Q: The target is eukaryotic translation initiation factor 5A from Symbiodiniaceae: MQRNLDNEMDFERTDAGASQTYQQQAGTIKKGSYVMLKGHPCKIMEVTTFSPGKHGHAKAHMVGLDIFTGKKYEETSQTSHNMDVPVVTKTEYPLMNLNADTGAVSLLRDNGELKIDLNLPAAPAGKPTEDDAKLQADILRAFAKDLLITLNVIAACGMEKVISFSATD

The starting design is an 86-residue minibinder: EEEEIFKEGYDELEDLFEKRISRYIKNDNEDLLVDGLEDLREFYRRNGRDNPKIRRVIKVFLYVLMKRYPNNDEIREKAEEFLEEL

In silico complex, binder last:
């Protein structure tokens, strides 16, 4: 009977409308993981931990690159404080069609629906980088050769980007 | 004067995707997929022989089906027969 009296303790942790991130202590963040830096989903390139002064709380200085734009962001936080960590997914899609003039792709979802909301290169917050332009050219070349193409798409925070591909046959 | 020729060809592509490929995968019924492959083969014969994009889409779909149902010999046999016609 006492179990039901305290089940409301967890309602303080509810994020019924915030499924895009979760929390993790800054001191546990490592190079290669993902963290929201200055409101941007970043892949961490460097973490430096230090203790300012004799009695200061330990701090972590994090440097990351925005996974969609490639821009660098930095943030320092006490190691005991929570940081937002984006839920990052990587999905492979068979490429069903490609419009070479617009870069629009038609991708096959596992449920049989077409995904048609992406273009190559897909940098939702910025202009294509040199790497994005090369990726687009390589995909277009493979498509012109009538190869079987699978696109790798990264998704986080309501944004998506084609980050690589494989081609066979 | 200038027309976007690729827009005129997309009606058959939309029909292929929306009415056929999406339905076949969404149903996830292997017996209906065998029937669906015969319907798709007839669609190809009527609409796809002169359209390289339709041929490509069907080719990719046939490989997706064979990978998705690796233990269904009838699907594989029908898909392989169809690939030979493409």
């Amino acid at each position: 009977m006492q179990r039901n009296l305290d089940n409301e303790m967890d309602f303080e942790r509810t994020d019924a409308g915030a499924s895009q991130t979760y929390q993790q202590q800054a001191g546990t963040i490592k190079k290669g993981s993902y963290v929201m830096l200055k409101g941007h989903p970043c892949k961490i390139m460097e973490v430096t931990t230090f203790s300012p002064g004799k009695h200061g709380h330990a701090k972590a200085h994090m440097v990351g690159l925005d996974i969609f734009t490639g821009k660098k962001y930095e943030e320092t936080s006490q190691t005991s404080h929570n940081m937002d960590v984006p839920v990052v997914t990587k999905t492979e899609y068979p490429l069903m069609n490609l419009n070479a003039d617009t870069g629009a792709v038609s991708l096959l979802r596992d449920n049989g629906e077409l995904k048609i909301d992406l273009n190559l290169p897909a940098a939702p917050a910025g202009k294509p980088t040199e790497d994005d332009a090369k990726l687009q050219a390589d995909i277009l070349r493979a498509f012109a050769k009538d190869l079987l193409i699978t696109l790798n798409v990264i998704a986080a925070c309501g944004m998506e980007k084609v980050i690589s591909f494989s081609a066979t046959d | 004067e200038e027309e976007e020729i690729f827009k005129e060809g997309y009606d058959e592509l939309e029909d292929l995707f929306e009415k056929r490929i999406s339905r076949y995968i969404k149903n996830d019924n292997e017996d209906l997929l065998v029937d669906g492959l015969e319907d798709l083969r007839e669609f190809y014969r009527r609409n796809g022989r002169d359209n390289p994009k339709i041929r490509r889409v069907i080719k990719v779909f046939l490989y997706v089906l064979m990978k998705r149902y690796p233990n269904n010999d009838e699907i594989r046999e029908k898909a392989e027969e169809f690939l030979e016609e493409l």

How does it sit?

A: All structures and binding outcomes here are computed predictions, not measurements. Residues numbered above 90 are the target's; the rest are the binder's. On helix 1, Phe17 meets Met96 and Leu114, while Ile25 rests against Leu108. Helix 3 lays valines over Pro94, Met96 and Leu108, and points Arg55, Arg56 and Lys59 at Asp146.

Q: Does changing isoleucine 21 to leucine and arginine 56 to threonine reduce affinity?

A: Yes, predicted affinity drops sharply, and the binder cannot be placed reliably. Ile21 only grazes Leu108, whereas Arg56 contacts Phe143, pairs with Asp146 and hydrogen-bonds to the Leu147 backbone. Threonine may be too short for that role, though the edits are not separated here.

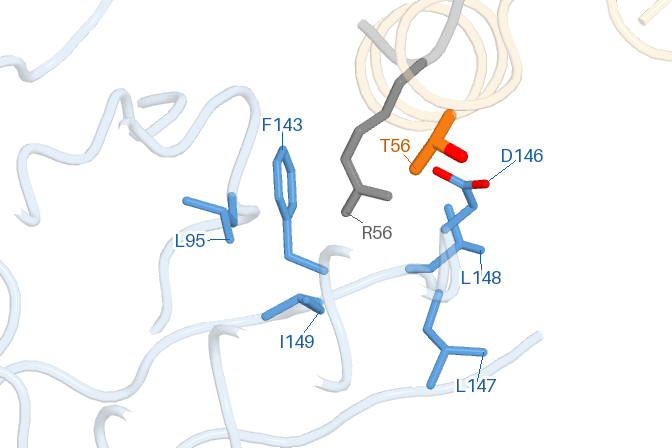
Arginine 56 to threonine near Phe143, Asp146 and Leu147, with the old side chain gray, the new orange and target residues blue. These views use one predicted model apiece and draw its polar contacts as dashes; a bond that most other predictions lack is treated as absent in the text.

Q: What happens with isoleucine 21 to methionine plus serine 22 to asparagine?

A: Predicted affinity falls steeply, again without a dependable pose. Ser22 hydrogen-bonds to the Gly112 backbone, a close approach that may not suit the larger asparagine, but methionine could also be responsible.

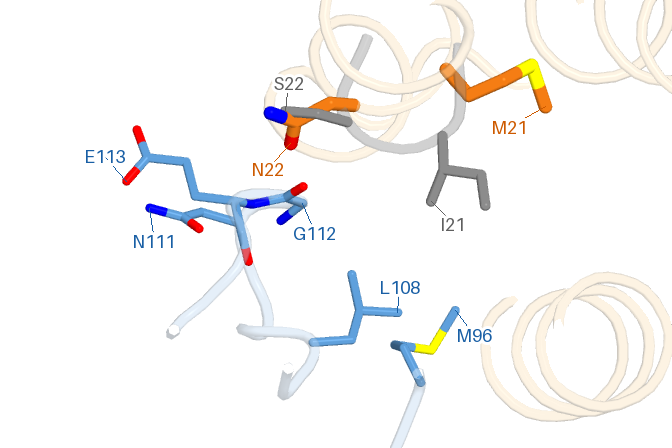
Isoleucine 21 to methionine and serine 22 to asparagine, laid onto the earlier pose near Leu108 and Gly112.

Q: Should phenylalanine 6 to tryptophan with arginine 55 to tyrosine bind worse than the baseline?

A: No, it is expected to bind about the same, so the baseline stays. Loop position 6 makes no lasting contact either way. Position 55 gives up its salt bridge to Asp146, and Lys26 its bridge to Glu113. New hydrogen bonds from Glu18 to Asn97 and Ser106 may compensate.

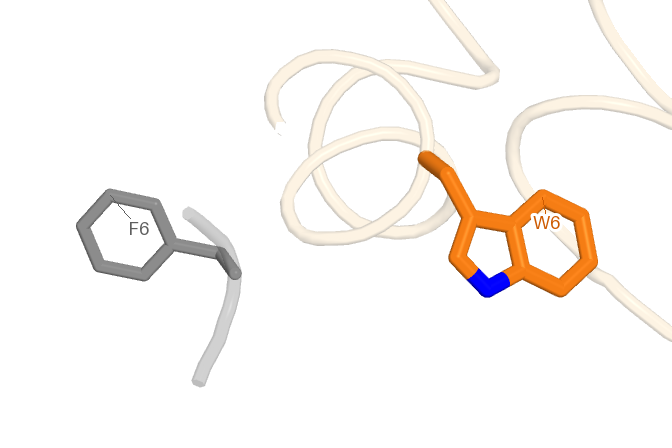
Phenylalanine 6 to tryptophan, with no target residue near enough to draw.

Q: How would you rate tyrosine 10 to phenylalanine with valine 64 to serine?

A: Negative for predicted affinity. Loop position 10 loses a faint contact with Asn97. Val64 sits against Pro94 and Leu108, which serine hardly reaches, so a small polar group probably covers this nonpolar patch poorly.

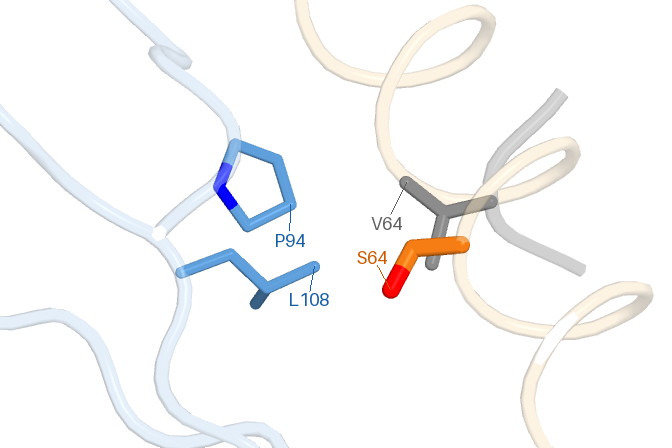
Valine 64 to serine beside Pro94 and Leu108.

Q: Does phenylalanine 17 to methionine with phenylalanine 61 to tyrosine improve or spoil binding?

A: It tends to spoil modelled binding. Tyr61 gains packing against Met96 and Leu108, but Met17 leaves Met96 and Leu114 and merely brushes Gly112. Losing that ring may outweigh the gain.

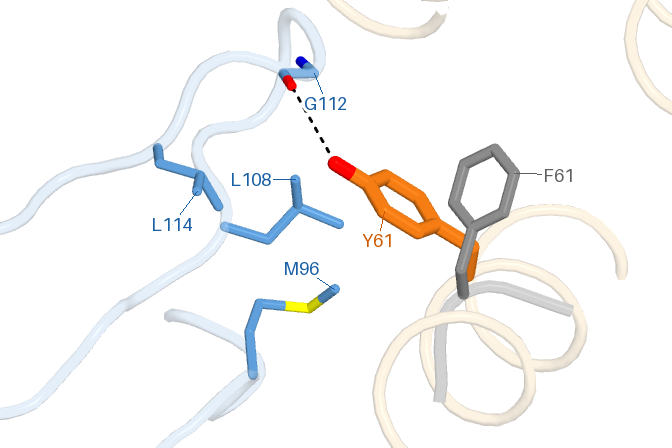
Phenylalanine 61 to tyrosine near Met96 and Leu108.

Q: I only have budget for improvements. Does glutamate 18 to leucine with lysine 19 to histidine qualify?

A: It qualifies; predicted binding goes up, and both edits enter the baseline. Glu18 only skims Leu114, while leucine settles against it, and position 19 has no stable contact before or after. Matching nonpolar side chains plausibly helps, even though Phe17 loses Met96 and Val64 loses Leu108, but neither edit is tested alone.

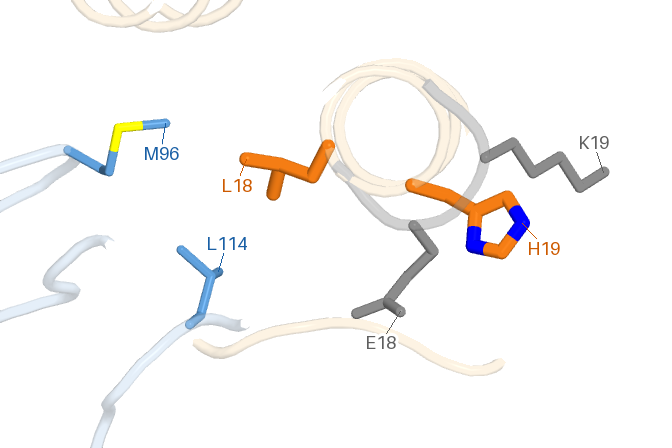
Glutamate 18 to leucine and lysine 19 to histidine near Met96 and Leu114.

Q: Does glycine 9 to aspartate reduce affinity?

A: Yes, computed affinity decreases. This loop position loses only a glancing contact with Asn97, which hardly explains the result.

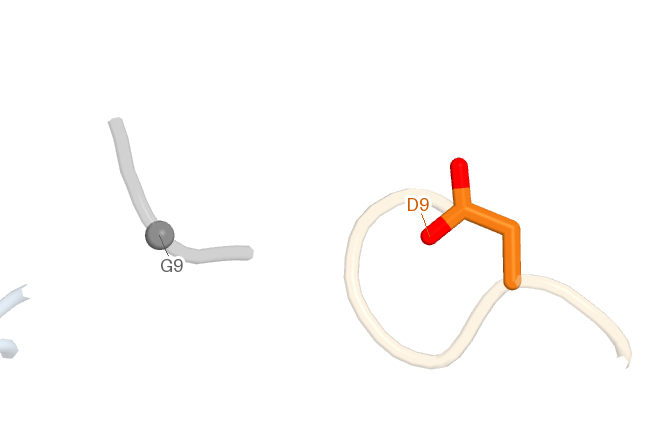
Glycine 9 to aspartate, with no target residue in range.

Q: What happens with glutamate 4 to tryptophan and valine 57 to methionine?

A: Predicted affinity rises, and both edits carry forward. Loop position 4 has no regular partner either way, while the longer Met57 keeps Met96 and also reaches Asn97. The pose shifts: Tyr10 meets Asn99, Glu14 hydrogen-bonds to Asn97 and Leu18 reaches Met96, while Lys26 and Arg56 lose their salt bridges. Better coverage of this target strand may explain the pair's gain.

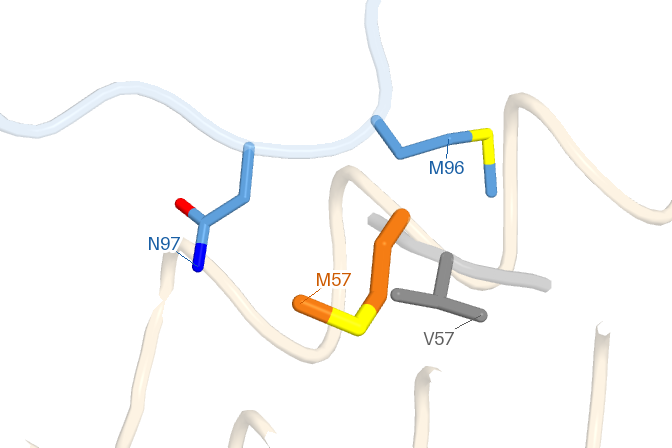
Valine 57 to methionine beside Met96 and Asn97.

Q: Should isoleucine 25 to leucine bind worse than this baseline?

A: No, the prediction is about the same, and the edit is not kept. Both isomers lie against Leu108 and Gly112. A shifted pose restores the bridge from Lys26 to Glu113 but loses the new Tyr10, Glu14 and Leu18 contacts, apparently an even trade.

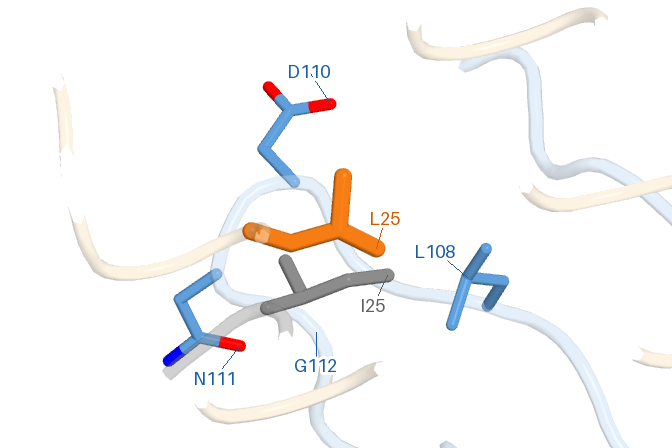
Isoleucine 25 to leucine near Leu108 and Gly112.

Q: Rate glutamate 8 to alanine with tyrosine 10 to phenylalanine: positive, negative or null?

A: Most likely null, by prediction, so neither is kept. The Ala8 backbone gains a hydrogen bond to Asn97, and the ring at position 10 moves from Asn99 to Asn97 and Leu114. As the pose shifts, Leu18 and Ile21 leave Met96, perhaps cancelling those gains.

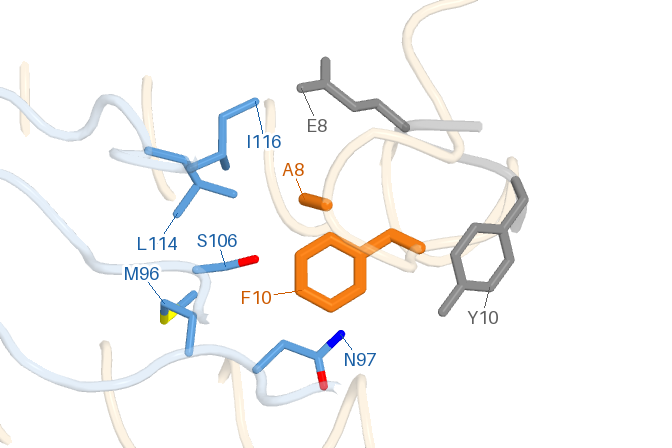
Glutamate 8 to alanine and tyrosine 10 to phenylalanine near Asn97 and Leu114.

Q: Does lysine 59 to arginine improve or spoil binding?

A: It is predicted to do neither, and lysine stays. Arginine keeps the Leu148 contact and adds a salt bridge to Asp146 and a hydrogen bond to its backbone. Such polar contacts may only repay the cost of displacing water.

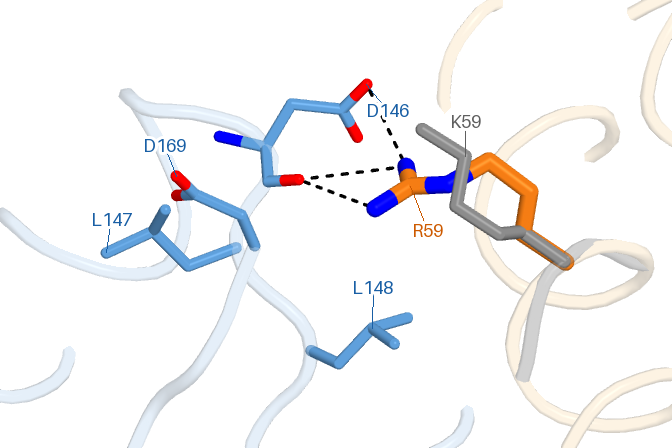
Lysine 59 to arginine near Asp146 and Leu148.

Q: Does arginine 56 to glutamine with valine 60 to tyrosine qualify as an improvement?

A: It doesn't; predicted binding goes far down. Gln56 still engages Phe143 and Leu147, and Tyr60 extends beyond Met96 to Pro94, Leu148, Ile149 and Thr150. Yet Val64 loses Leu108 and Tyr10 loses Asn99. The bulky ring may disturb neighbouring packing, though glutamine could share the blame.

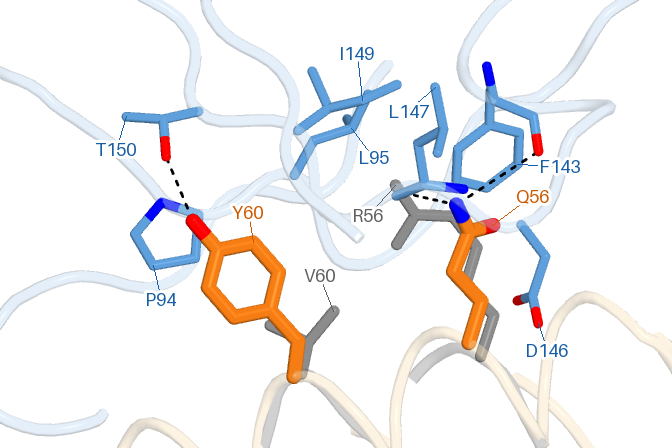
Arginine 56 to glutamine and valine 60 to tyrosine near Pro94, Phe143 and Thr150.

Q: Does arginine 56 to histidine reduce affinity?

A: No, predicted affinity increases, and histidine joins the baseline. It keeps Phe143 and trades arginine's hydrogen bonds to the Leu95 and Leu147 backbones for packing and a hydrogen bond with Asp146. Lys59 also pairs with Asp146, while Tyr10 loses Asn99 and Lys53 loses Asn97. A compact polar ring seems to suit this partly aromatic, partly acidic site.

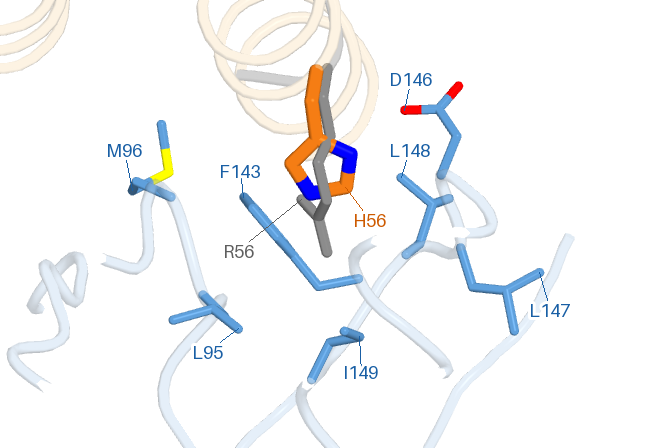
Arginine 56 to histidine near Phe143 and Asp146.

Q: What happens with isoleucine 21 to leucine alone?

A: Computed affinity holds steady, and isoleucine stays. Leucine loosens the contact with Met96 at no evident cost. That points to threonine 56 as the cause of the earlier steep drop, although the baseline has since changed.

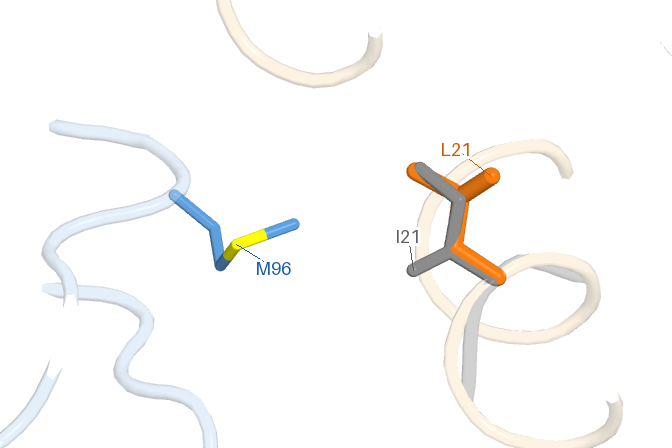
Isoleucine 21 to leucine beside Met96.

Q: Should tyrosine 63 to histidine bind worse than the baseline?

A: No, expected binding is about the same, so tyrosine stays. Either ring rests on Leu148 from helix 3, suggesting that both supply enough flat surface.

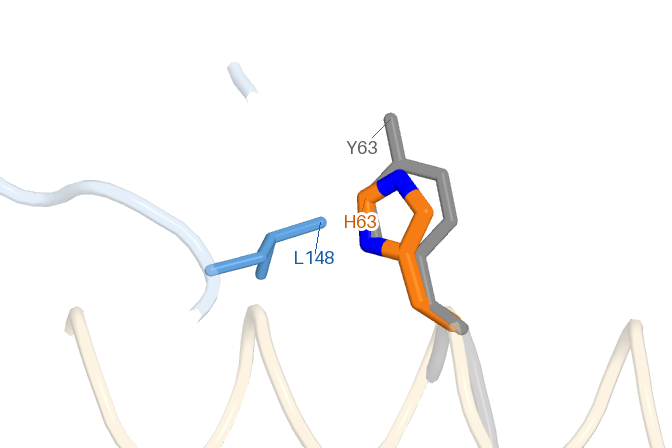
Tyrosine 63 to histidine beside Leu148.

Q: Which design is best overall?

A: The one carrying Trp4, Leu18, His19, His56 and Met57, predicted to bind far better than the start: EEEWIFKEGYDELEDLFLHRISRYIKNDNEDLLVDGLEDLREFYRRNGRDNPKIRHMIKVFLYVLMKRYPNNDEIREKAEEFLEEL

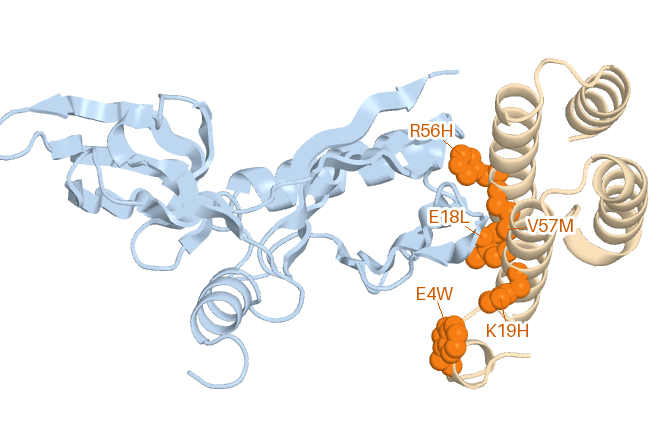
The final complex, with the target pale blue, the binder pale orange and the changed side chains as orange spheres.

Q: What does this target want from a binder?

A: The predictions favor nonpolar cover for its strands: Leu18 over Met96 and Leu114, Met57 over Met96 and Asn97, Val60 on Met96, and Val64 on Pro94 and Leu108. Leu18 and Met57 each arrive with a partner edit, so their credit is inferred. The clearest single preference is histidine at 56, against Phe143 and Asp146.

Around this core, Glu14 bonds to Asn97, Ser22 and Arg68 to the target's backbone, and Lys59 to Asp146. Positions 21, 25, 59 and 63 tolerate similar side chains.

The predictions disfavor aspartate at 9 and, from paired edits, cast suspicion on methionine at 17, asparagine at 22, threonine at 56, tyrosine at 60 and serine at 64. Extra contacts alone do not ensure better predicted binding.